# Swapping side chains on a minibinder for an ABM domain protein

The target was an ABM domain-containing protein from Burkholderiaceae, possibly a single domain of it: MLSLYVRFKLFPSTKALFVPHLAELMKTMAEEPTFVSAVLSEDCADADELVLFEVWNGSQEEWLSEQPQKPYRATYNDATKNFVADKEVRFLASIVVQN

The starting design was a 94-residue minibinder: SEEESEEAESELQRLYASILNRANAEKGDVEVDEDDVDFESIDEDDIVEVLAYLVEEGEVEELKKMLGLLQEFLDKETIVDILERVDEILERNQ

Modelled complex:
Amino acid sequence: MLSLYVRFKLFPSTKALFVPHLAELMKTMAEEPTFVSAVLSEDCADADELVLFEVWNGSQEEWLSEQPQKPYRATYNDATKNFVADKEVRFLASIVVQN
Amino acid sequence: SEEESEEAESELQRLYASILNRANAEKGDVEVDEDDVDFESIDEDDIVEVLAYLVEEGEVEELKKMLGLLQEFLDKETIVDILERVDEILERNQ
Repeated sequence: MLSLYVRFKLFPSTKALFVPHLAELMKTMAEEPTFVSAVLSEDCADADELVLFEVWNGSQEEWLSEQPQKPYRATYNDATKNFVADKEVRFLASIVVQN
Repeated sequence: SEEESEEAESELQRLYASILNRANAEKGDVEVDEDDVDFESIDEDDIVEVLAYLVEEGEVEELKKMLGLLQEFLDKETIVDILERVDEILERNQ
């Protein structure tokens, strides 16, 4: 099982413009066969820092071979790239999963 | 490239003048000829004013375009500082 940690630092005043696009991306991702779950959160200390935590079946290699080329991700990226001051992505291989 | 930079400057000038004229029309102020707007004459205070207008009016597509154009000429830290100034202005005007 694979987890993704995605942190966004948004330009001030752009959050209300950014979040609907990311929510639509999350809805579309949820249709993928390998998708497990996702939670979008804001940092409790900085409302312009968002964290998307995703869980997928499969490996990092499998994810990277399939997901970046999805047309709906290009649509999302084009719609949102100008609102994002910084972005960090980390791939995390599961050790323990407790539901 | 030099051609891409010149196109971005021209587009920024047209967009800035267009927004400024809409903001001025709402206040009954004098309109600015788009051809008279010089890229080198647009300073940070002007950018703050125009962005404050776009945020306040909810002009999403123009704000997105302006932020994209500004990133051709300004680093992201400068844009953050500009938008922090915008937020301060809008809070005072509430």

In the starting model, the binder's helix 4 lay against a target loop carrying Phe11, Pro12 and Ser13, and reached Ala85 on a nearby strand. Helix 3 also touched Phe11 and met the target's helical residues Leu17, Ala79, Asn82 and Phe83, while the binder's Val55, in helix 2, rested on target Ser13.

Every structure and binding outcome here is a computed prediction, with no experimental measurement behind it. Each design was made from the best one so far, called the parent, and its swaps were kept only if it improved on that parent.

## Gln71Asp and Glu84Asp

In predicted binding, the Gln71Asp and Glu84Asp variant underperformed the parent. The binder's Gln71, in helix 3, had rested against target Phe11, while Glu84 in helix 4 only grazed target Pro12. Aspartate is short and charged, plausibly a poor neighbor for an aromatic ring, but the variant could not be placed reliably and neither swap was tested alone.

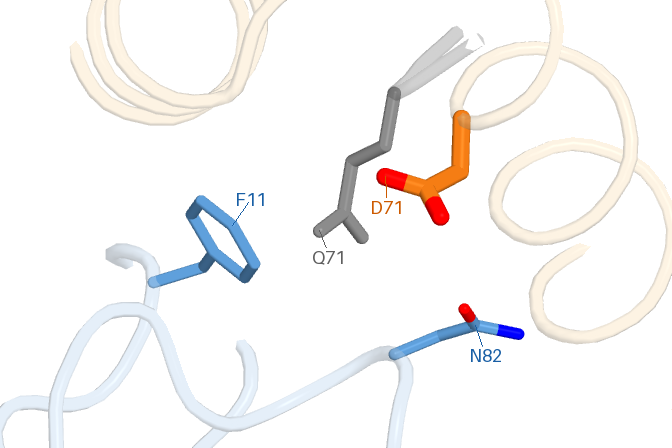
Gln71Asp beside target Phe11 and Asn82, with the old side chain gray, the new one orange and target residues blue. Here and below, any dashes link polar atoms that lie close in one sampled model; some don't hold up in repeat predictions, and the text doesn't count them.

## Val48Ala

The binder bearing Val48Ala did worse than the parent in the prediction. Its Val48, in helix 2, had made no consistent contact with the target, and the variant had no dependable pose, so contacts did not explain the loss. A smaller side chain may have loosened the binder's own packing.

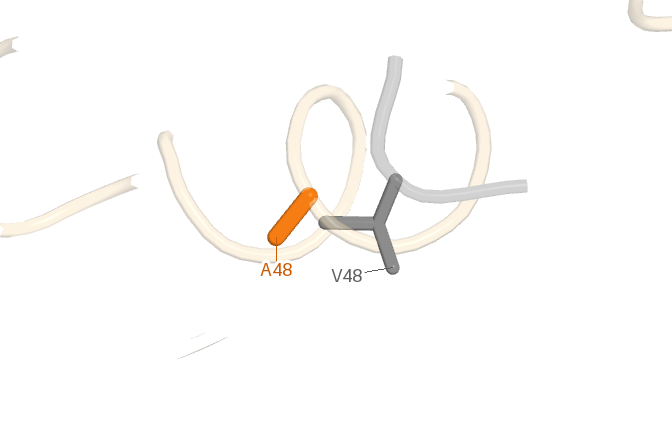
Val48Ala, with no target residue near enough to draw.

## Ile79Ala and Asp87Asn

The Ile79Ala and Asp87Asn variant was expected to bind less strongly. In the parent's helix 4, Ile79 leaned on target Phe11 and Asp87 hydrogen-bonded to target Ser13. The variant's placement was uncertain. Alanine removed hydrophobic surface and asparagine removed a negative charge, and either loss could have mattered.

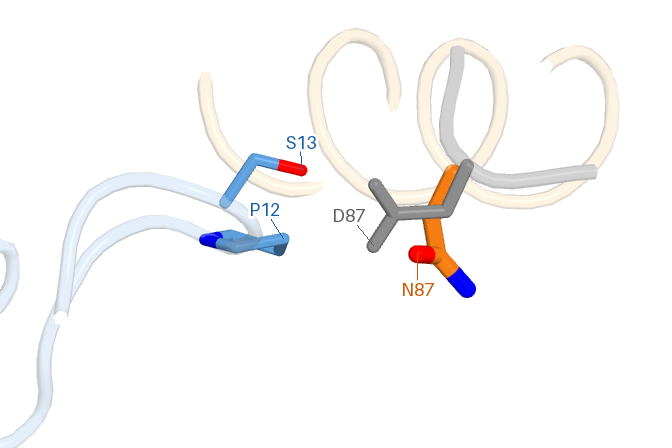
Asp87Asn laid onto the parent's pose, near target Pro12 and Ser13.

## Val60Tyr and Gly68Asp

With Val60Tyr and Gly68Asp swapped in, the design ended up a weaker predicted binder. On its helix 3, Val60 had sat against target Leu17, and Gly68 had just brushed target Asn82. No convincing complex emerged. Both swaps added bulk and one added charge, which may have kept the helix from seating.

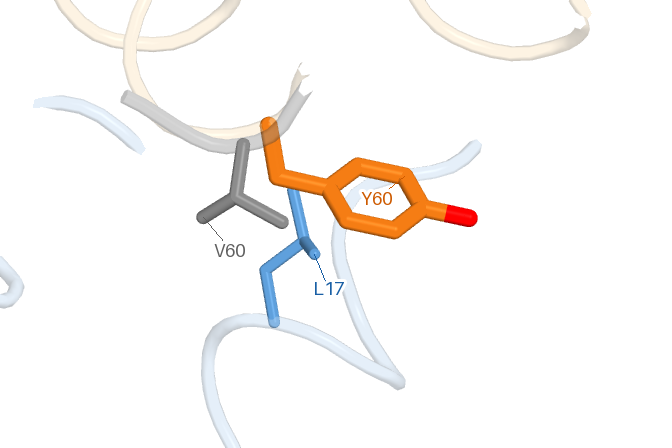
Val60Tyr laid onto the parent's pose, beside target Leu17.

## Gln71Phe

For Gln71Phe, computed affinity was lower than the parent's. Replacing the binder glutamine that met target Phe11 could in principle have paired aromatic rings, but the model found no reliable arrangement. Together with the earlier aspartate design, this suggested that the spot suited a flexible, neutral, polar side chain.

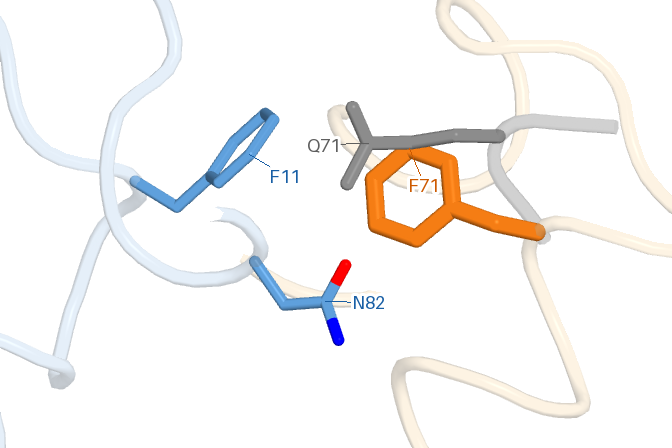
Gln71Phe with target Phe11 and Asn82.

## Val60Glu

The Val60Glu variant's modelled binding surpassed the parent's. Like valine, the binder's new glutamate lay against target Leu17, but it also formed a hydrogen bond to target His21. Its methylene groups apparently preserved the hydrophobic contact while its carboxylate reached a polar partner that valine could not use. This design became the parent.

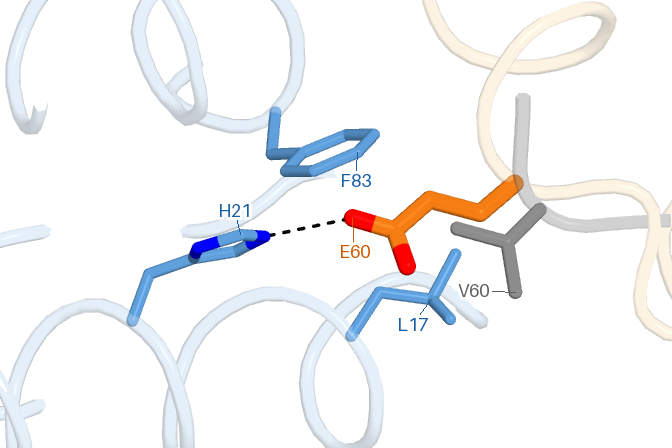
Val60Glu among target Leu17, His21 and Phe83.

## Lys64Ser and Glu84Asn

The binder carrying Lys64Ser and Glu84Asn was predicted to outperform the parent. In helix 3, Lys64 had stretched across target Ala79, Asn82 and Phe83, its backbone hydrogen-bonded to Asn82. Serine gave up Ala79, kept the backbone bond and the Phe83 contact, and added a side-chain hydrogen bond to Asn82.

Binder position 84 only skimmed target Pro12 before and after. The small hydroxyl group was therefore the likelier source of the gain, although the swaps were never separated. Both joined Glu60 in the new parent.

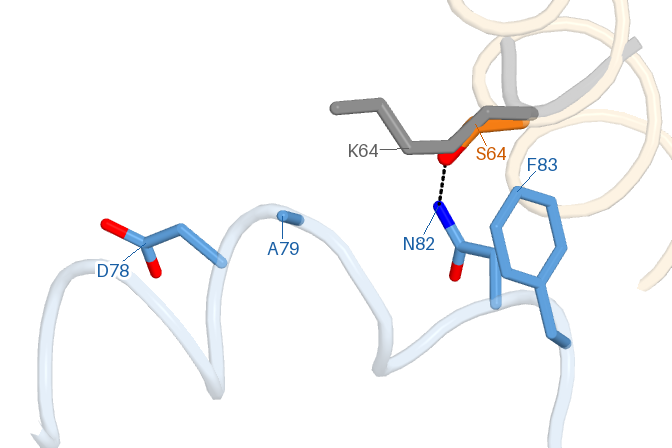
Lys64Ser facing target Asp78, Ala79, Asn82 and Phe83.

## Glu60Gln

The Glu60Gln variant was predicted to bind less strongly. Glutamine kept the binder glutamate's contacts with target Leu17, His21 and Phe83, including the hydrogen bond to His21, so contacts alone did not explain the drop. These side chains are nearly the same shape, which pointed to charge: a carboxylate may be the better partner for this histidine. Glu60 stayed.

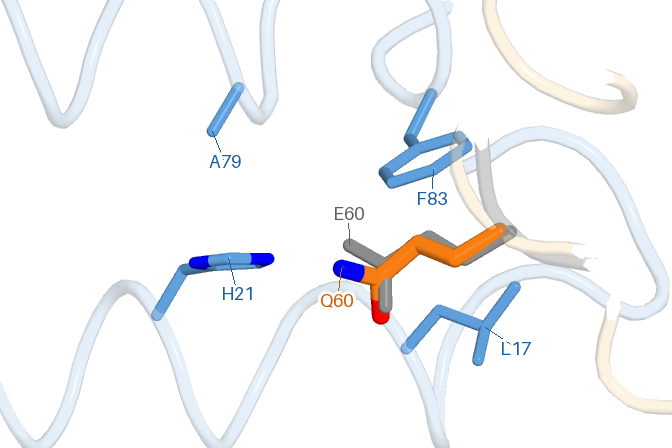
Glu60Gln with target Leu17, His21, Ala79 and Phe83.

## Gln71Leu and Lys76Met

Swapping in Gln71Leu and Lys76Met left a weaker binder in the model. Leucine made only glancing contact with target Phe11 and Asn82, whereas glutamine had packed against Phe11. Lys76, in the binder's helix 4, had touched target Phe11 and Ala85 and hydrogen-bonded to the Ala85 backbone. Methionine, whose side chain cannot donate such a bond, kept only the packing against Ala85. Making these positions more hydrophobic had actually reduced contact with the ring.

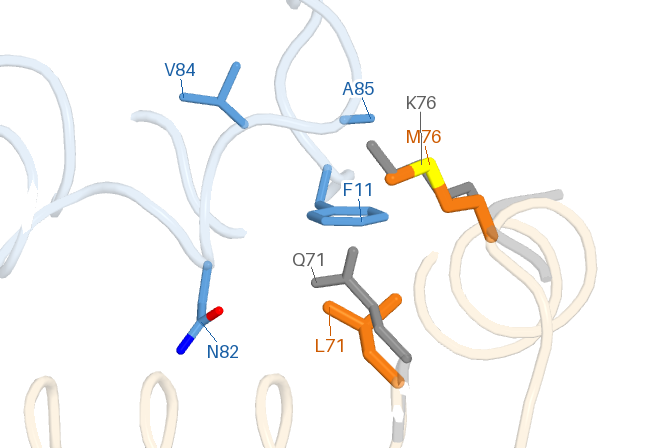
Lys76Met and Gln71Leu near target Phe11, Asn82, Val84 and Ala85.

## Leu67Glu and Asp87Asn

With Leu67Glu and Asp87Asn, predicted affinity was far lower than the parent's. Leu67, in the binder's helix 3, had lightly touched target Thr14, Asn82 and Phe83, and a charge in that partly hydrophobic setting may have been costly. The other swap again neutralized the binder's hydrogen-bond partner for target Ser13. No trustworthy pose emerged, and the blame could not be divided.

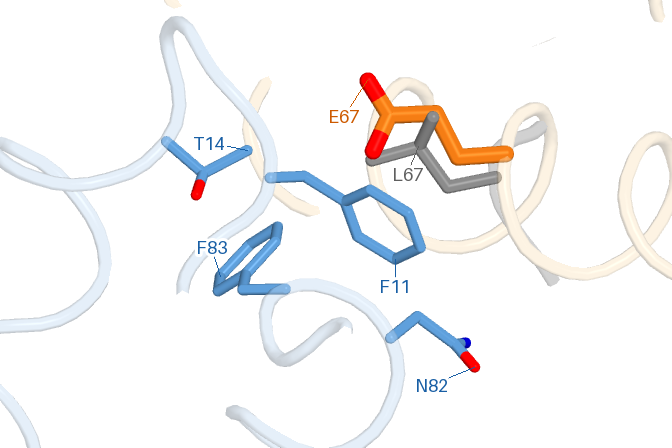
Leu67Glu laid onto the parent's pose, among target Phe11, Thr14, Asn82 and Phe83.

## Lys27Glu

The Lys27Glu variant's computed binding roughly paralleled the parent's. This position, in the binder's helix 1, made no lasting contact with the target as either lysine or glutamate, which probably explained why even a charge reversal mattered so little. The swap was not kept.

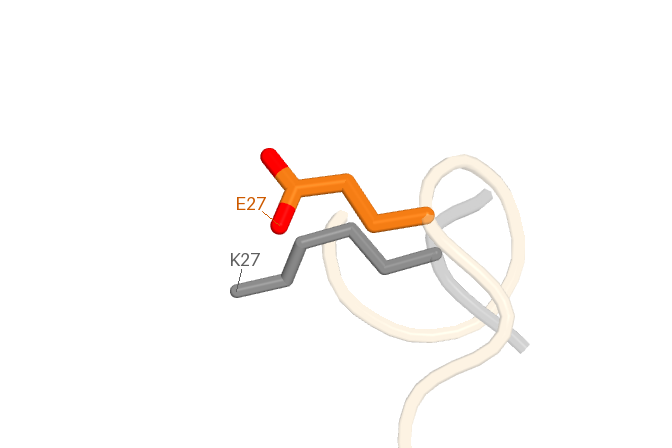
Lys27Glu, with no target residue close enough to appear.

## Leu67Trp, Val86His and Asp87Tyr

The binder bearing Leu67Trp, Val86His and Asp87Tyr fell far short of the parent in predicted binding. Its Leu67 had grazed target Thr14, Asn82 and Phe83, while in helix 4 Val86 had brushed target Ser13 and Asp87 had hydrogen-bonded to it. The variant could not be positioned with confidence. The bulky rings may have crowded the interface, and tyrosine also removed the carboxylate that Ser13 had used.

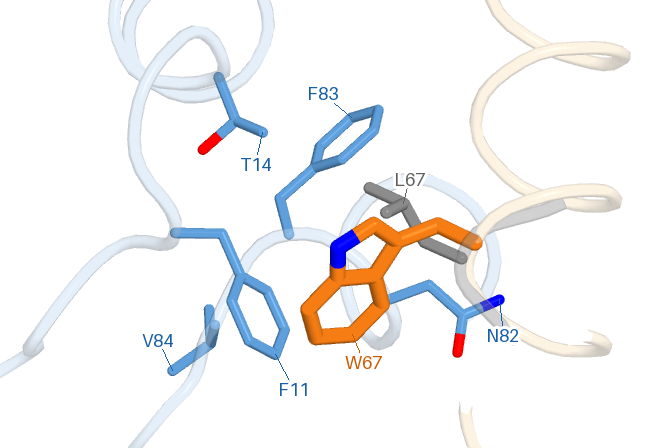
Leu67Trp laid onto the parent's pose, with target Phe11, Thr14, Asn82, Phe83 and Val84.

## Glu60Asp, Ser64Phe and Leu83Asn

The Glu60Asp, Ser64Phe and Leu83Asn variant was expected to bind far less strongly. Aspartate shortened the binder's reach toward target His21, and phenylalanine replaced the hydroxyl bonded to target Asn82 with a large ring. In helix 4, asparagine put a polar group where Leu83 had covered target Phe11 and Pro12. Any of these could have hurt, and there was no reliable complex to inspect.

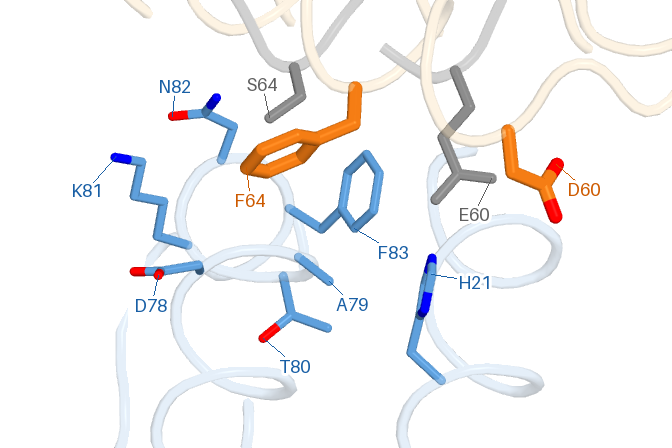
Ser64Phe and Glu60Asp near target His21 and the stretch from Asp78 to Phe83.

## Glu60Gln and Gly68Ala

With Glu60Gln and Gly68Ala in place, the design came out a weaker predicted binder. Gln60 retained target Leu17 and the hydrogen bond to His21 but lost Phe83, while Ala68, like glycine, hardly met target Asn82.

Elsewhere, binder Leu63 gained contact with target Phe83, binder Leu67 settled against target Asn82, and the backbone of binder Leu83 hydrogen-bonded to target Ser13. These additions did not rescue the design. Since Glu60Gln had already done worse alone, alanine's own effect remained unclear.

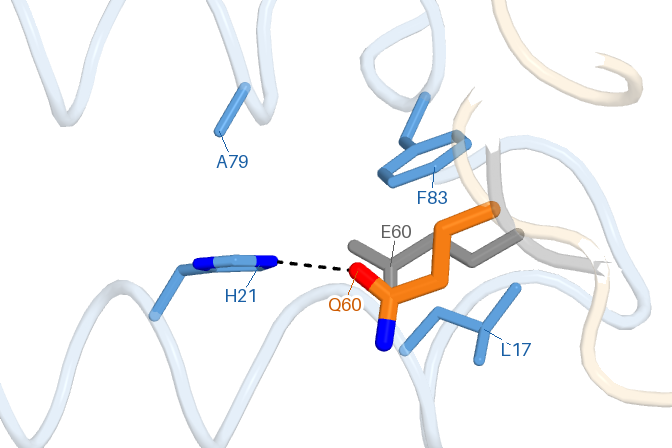
Glu60Gln beside target Leu17, His21, Ala79 and Phe83.

## Ser64Thr and Gly68Leu

For Ser64Thr with Gly68Leu, modelled affinity was far below the parent's. Both binder positions had faced target Asn82, Ser64 through hydrogen bonding and Gly68 only faintly. Threonine kept a hydroxyl but added a methyl branch, and leucine placed a sizable side chain one helical turn away. Crowding was a reasonable guess, though the variant gave no dependable pose to confirm it.

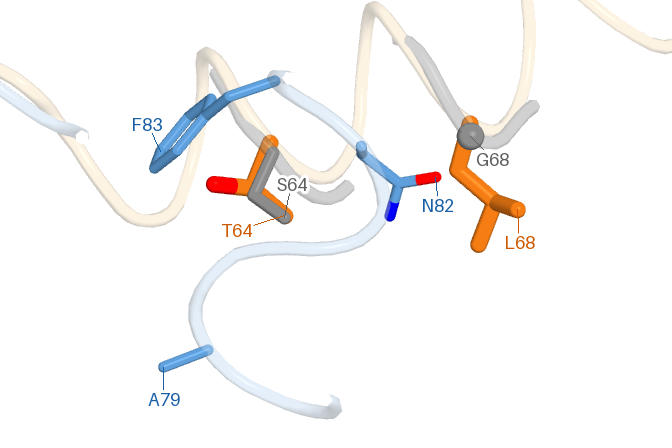
Ser64Thr and Gly68Leu opposite target Ala79, Asn82 and Phe83.

## Leu63Phe, Lys76Arg and Leu83Tyr

Predicted binding of the Leu63Phe, Lys76Arg and Leu83Tyr variant trailed the parent's by a wide margin. In the parent, Leu63 of helix 3 had just reached target Leu17, Lys76 had engaged target Phe11 and Ala85, and Leu83 had rested on target Phe11 and Pro12. Each replacement was larger and ended in a flat, rigid group that may not have fitted. The variant's placement remained unresolved.

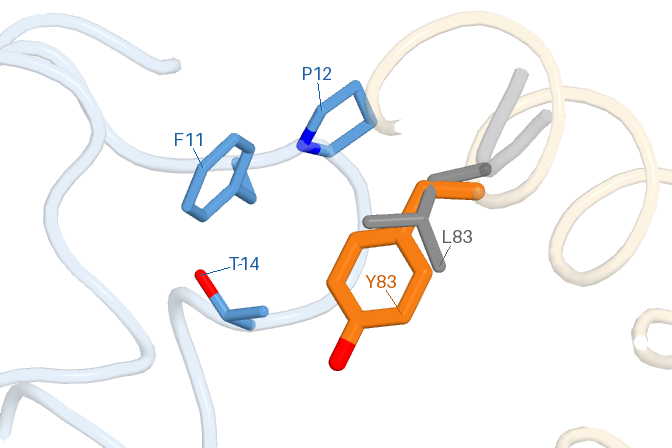
Leu83Tyr beside target Phe11, Pro12 and Thr14.

## Gln71Asp, Lys76Phe and Ile79Val

The binder with Gln71Asp, Lys76Phe and Ile79Val was computed to perform far worse than the parent. Asp71 lost the contact with target Phe11. Phe76 still met target Phe11 and Ala85 but lacked lysine's hydrogen bond to the Ala85 backbone, and the smaller Val79 still reached Phe11.

New contacts appeared between binder Leu63 and target Leu17, and from binder Asp87 and the Leu83 backbone to target Ser13. The losses at binder positions 71 and 76 may have outweighed them, in keeping with earlier swaps there.

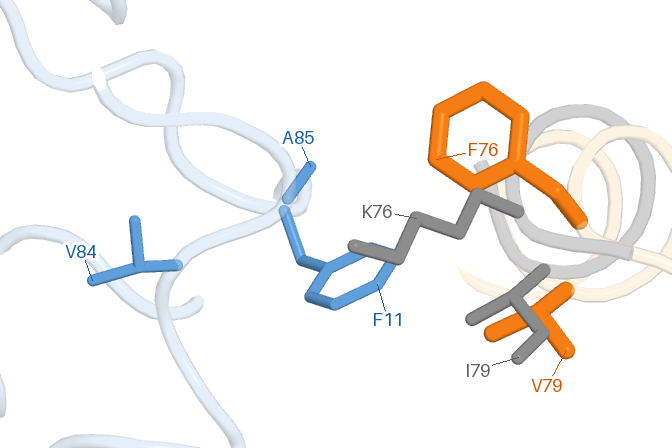
Lys76Phe and Ile79Val with target Phe11, Val84 and Ala85.

## Val80Met, Leu83Met and Leu90Lys

The Val80Met, Leu83Met and Leu90Lys variant was predicted to bind more strongly. On the binder's helix 4, both methionines preserved the packing against target Phe11 and Pro12, and Met80 extended to target Ala85. Lys90 grazed target Ser13, where leucine had made no regular contact. Meanwhile, binder Leu67 closed onto target Phe83 and binder Asp87 onto target Pro12, while binder Lys76 let go of Phe11.

Methionine is hydrophobic, unbranched and flexible, so it may have molded to the loop in a way that polar asparagine or rigid tyrosine at position 83 could not. No swap was isolated, and all three were carried forward.

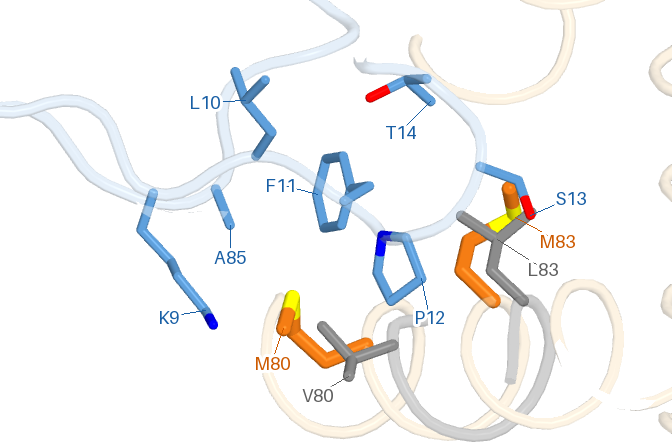
Val80Met and Leu83Met against target Lys9 through Thr14 and Ala85.

## The resulting binder and what this target wants

That last design was the best overall, with far better predicted binding than the start. It carried Val60Glu, Lys64Ser, Val80Met, Leu83Met, Glu84Asn and Leu90Lys.

Its sequence was: SEEESEEAESELQRLYASILNRANAEKGDVEVDEDDVDFESIDEDDIVEVLAYLVEEGEEEELSKMLGLLQEFLDKETIMDIMNRVDEIKERNQ

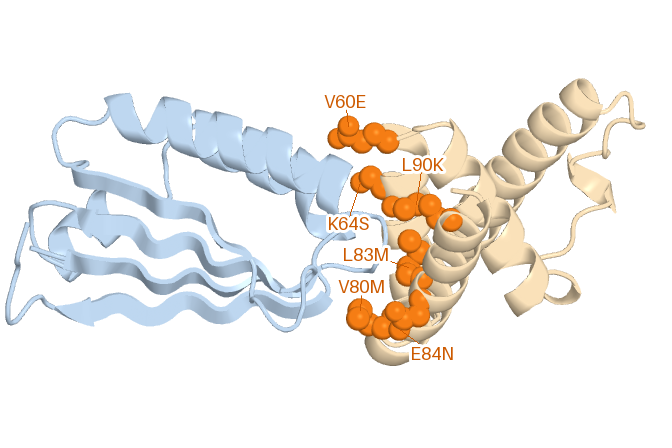
The whole final complex, with the target pale blue, the binder pale orange and side chains that differ from the start as orange spheres.

On the binder's helix 3, the predictions favored polar groups with the appropriate reach. Glutamate at 60 lay across target Leu17 and Phe83 and bonded to His21, and it beat both valine and glutamine in single swaps. A small serine at 64 bonded to target Asn82, leucine at 67 met target Phe83, and glutamine at 71 met target Phe11.

On helix 4, they favored hydrophobic cover for target Phe11 and Pro12, supplied by isoleucine at 79 and flexible methionines at 80 and 83. Hydrogen bonds flanked that patch, from binder Lys76 to the target's Ala85 backbone and from binder Asp87 to target Ser13, which Val55 of helix 2 also touched.

The predictions argued against trimming binder Val48, neutralizing Glu60 or replacing Gln71. With less certainty, because these swaps came in groups, they also disfavored aromatic rings at binder positions 60, 63, 64, 67 and 83, charge at 67, added bulk at 68, a smaller residue at 79, and giving up Lys76 or Asp87.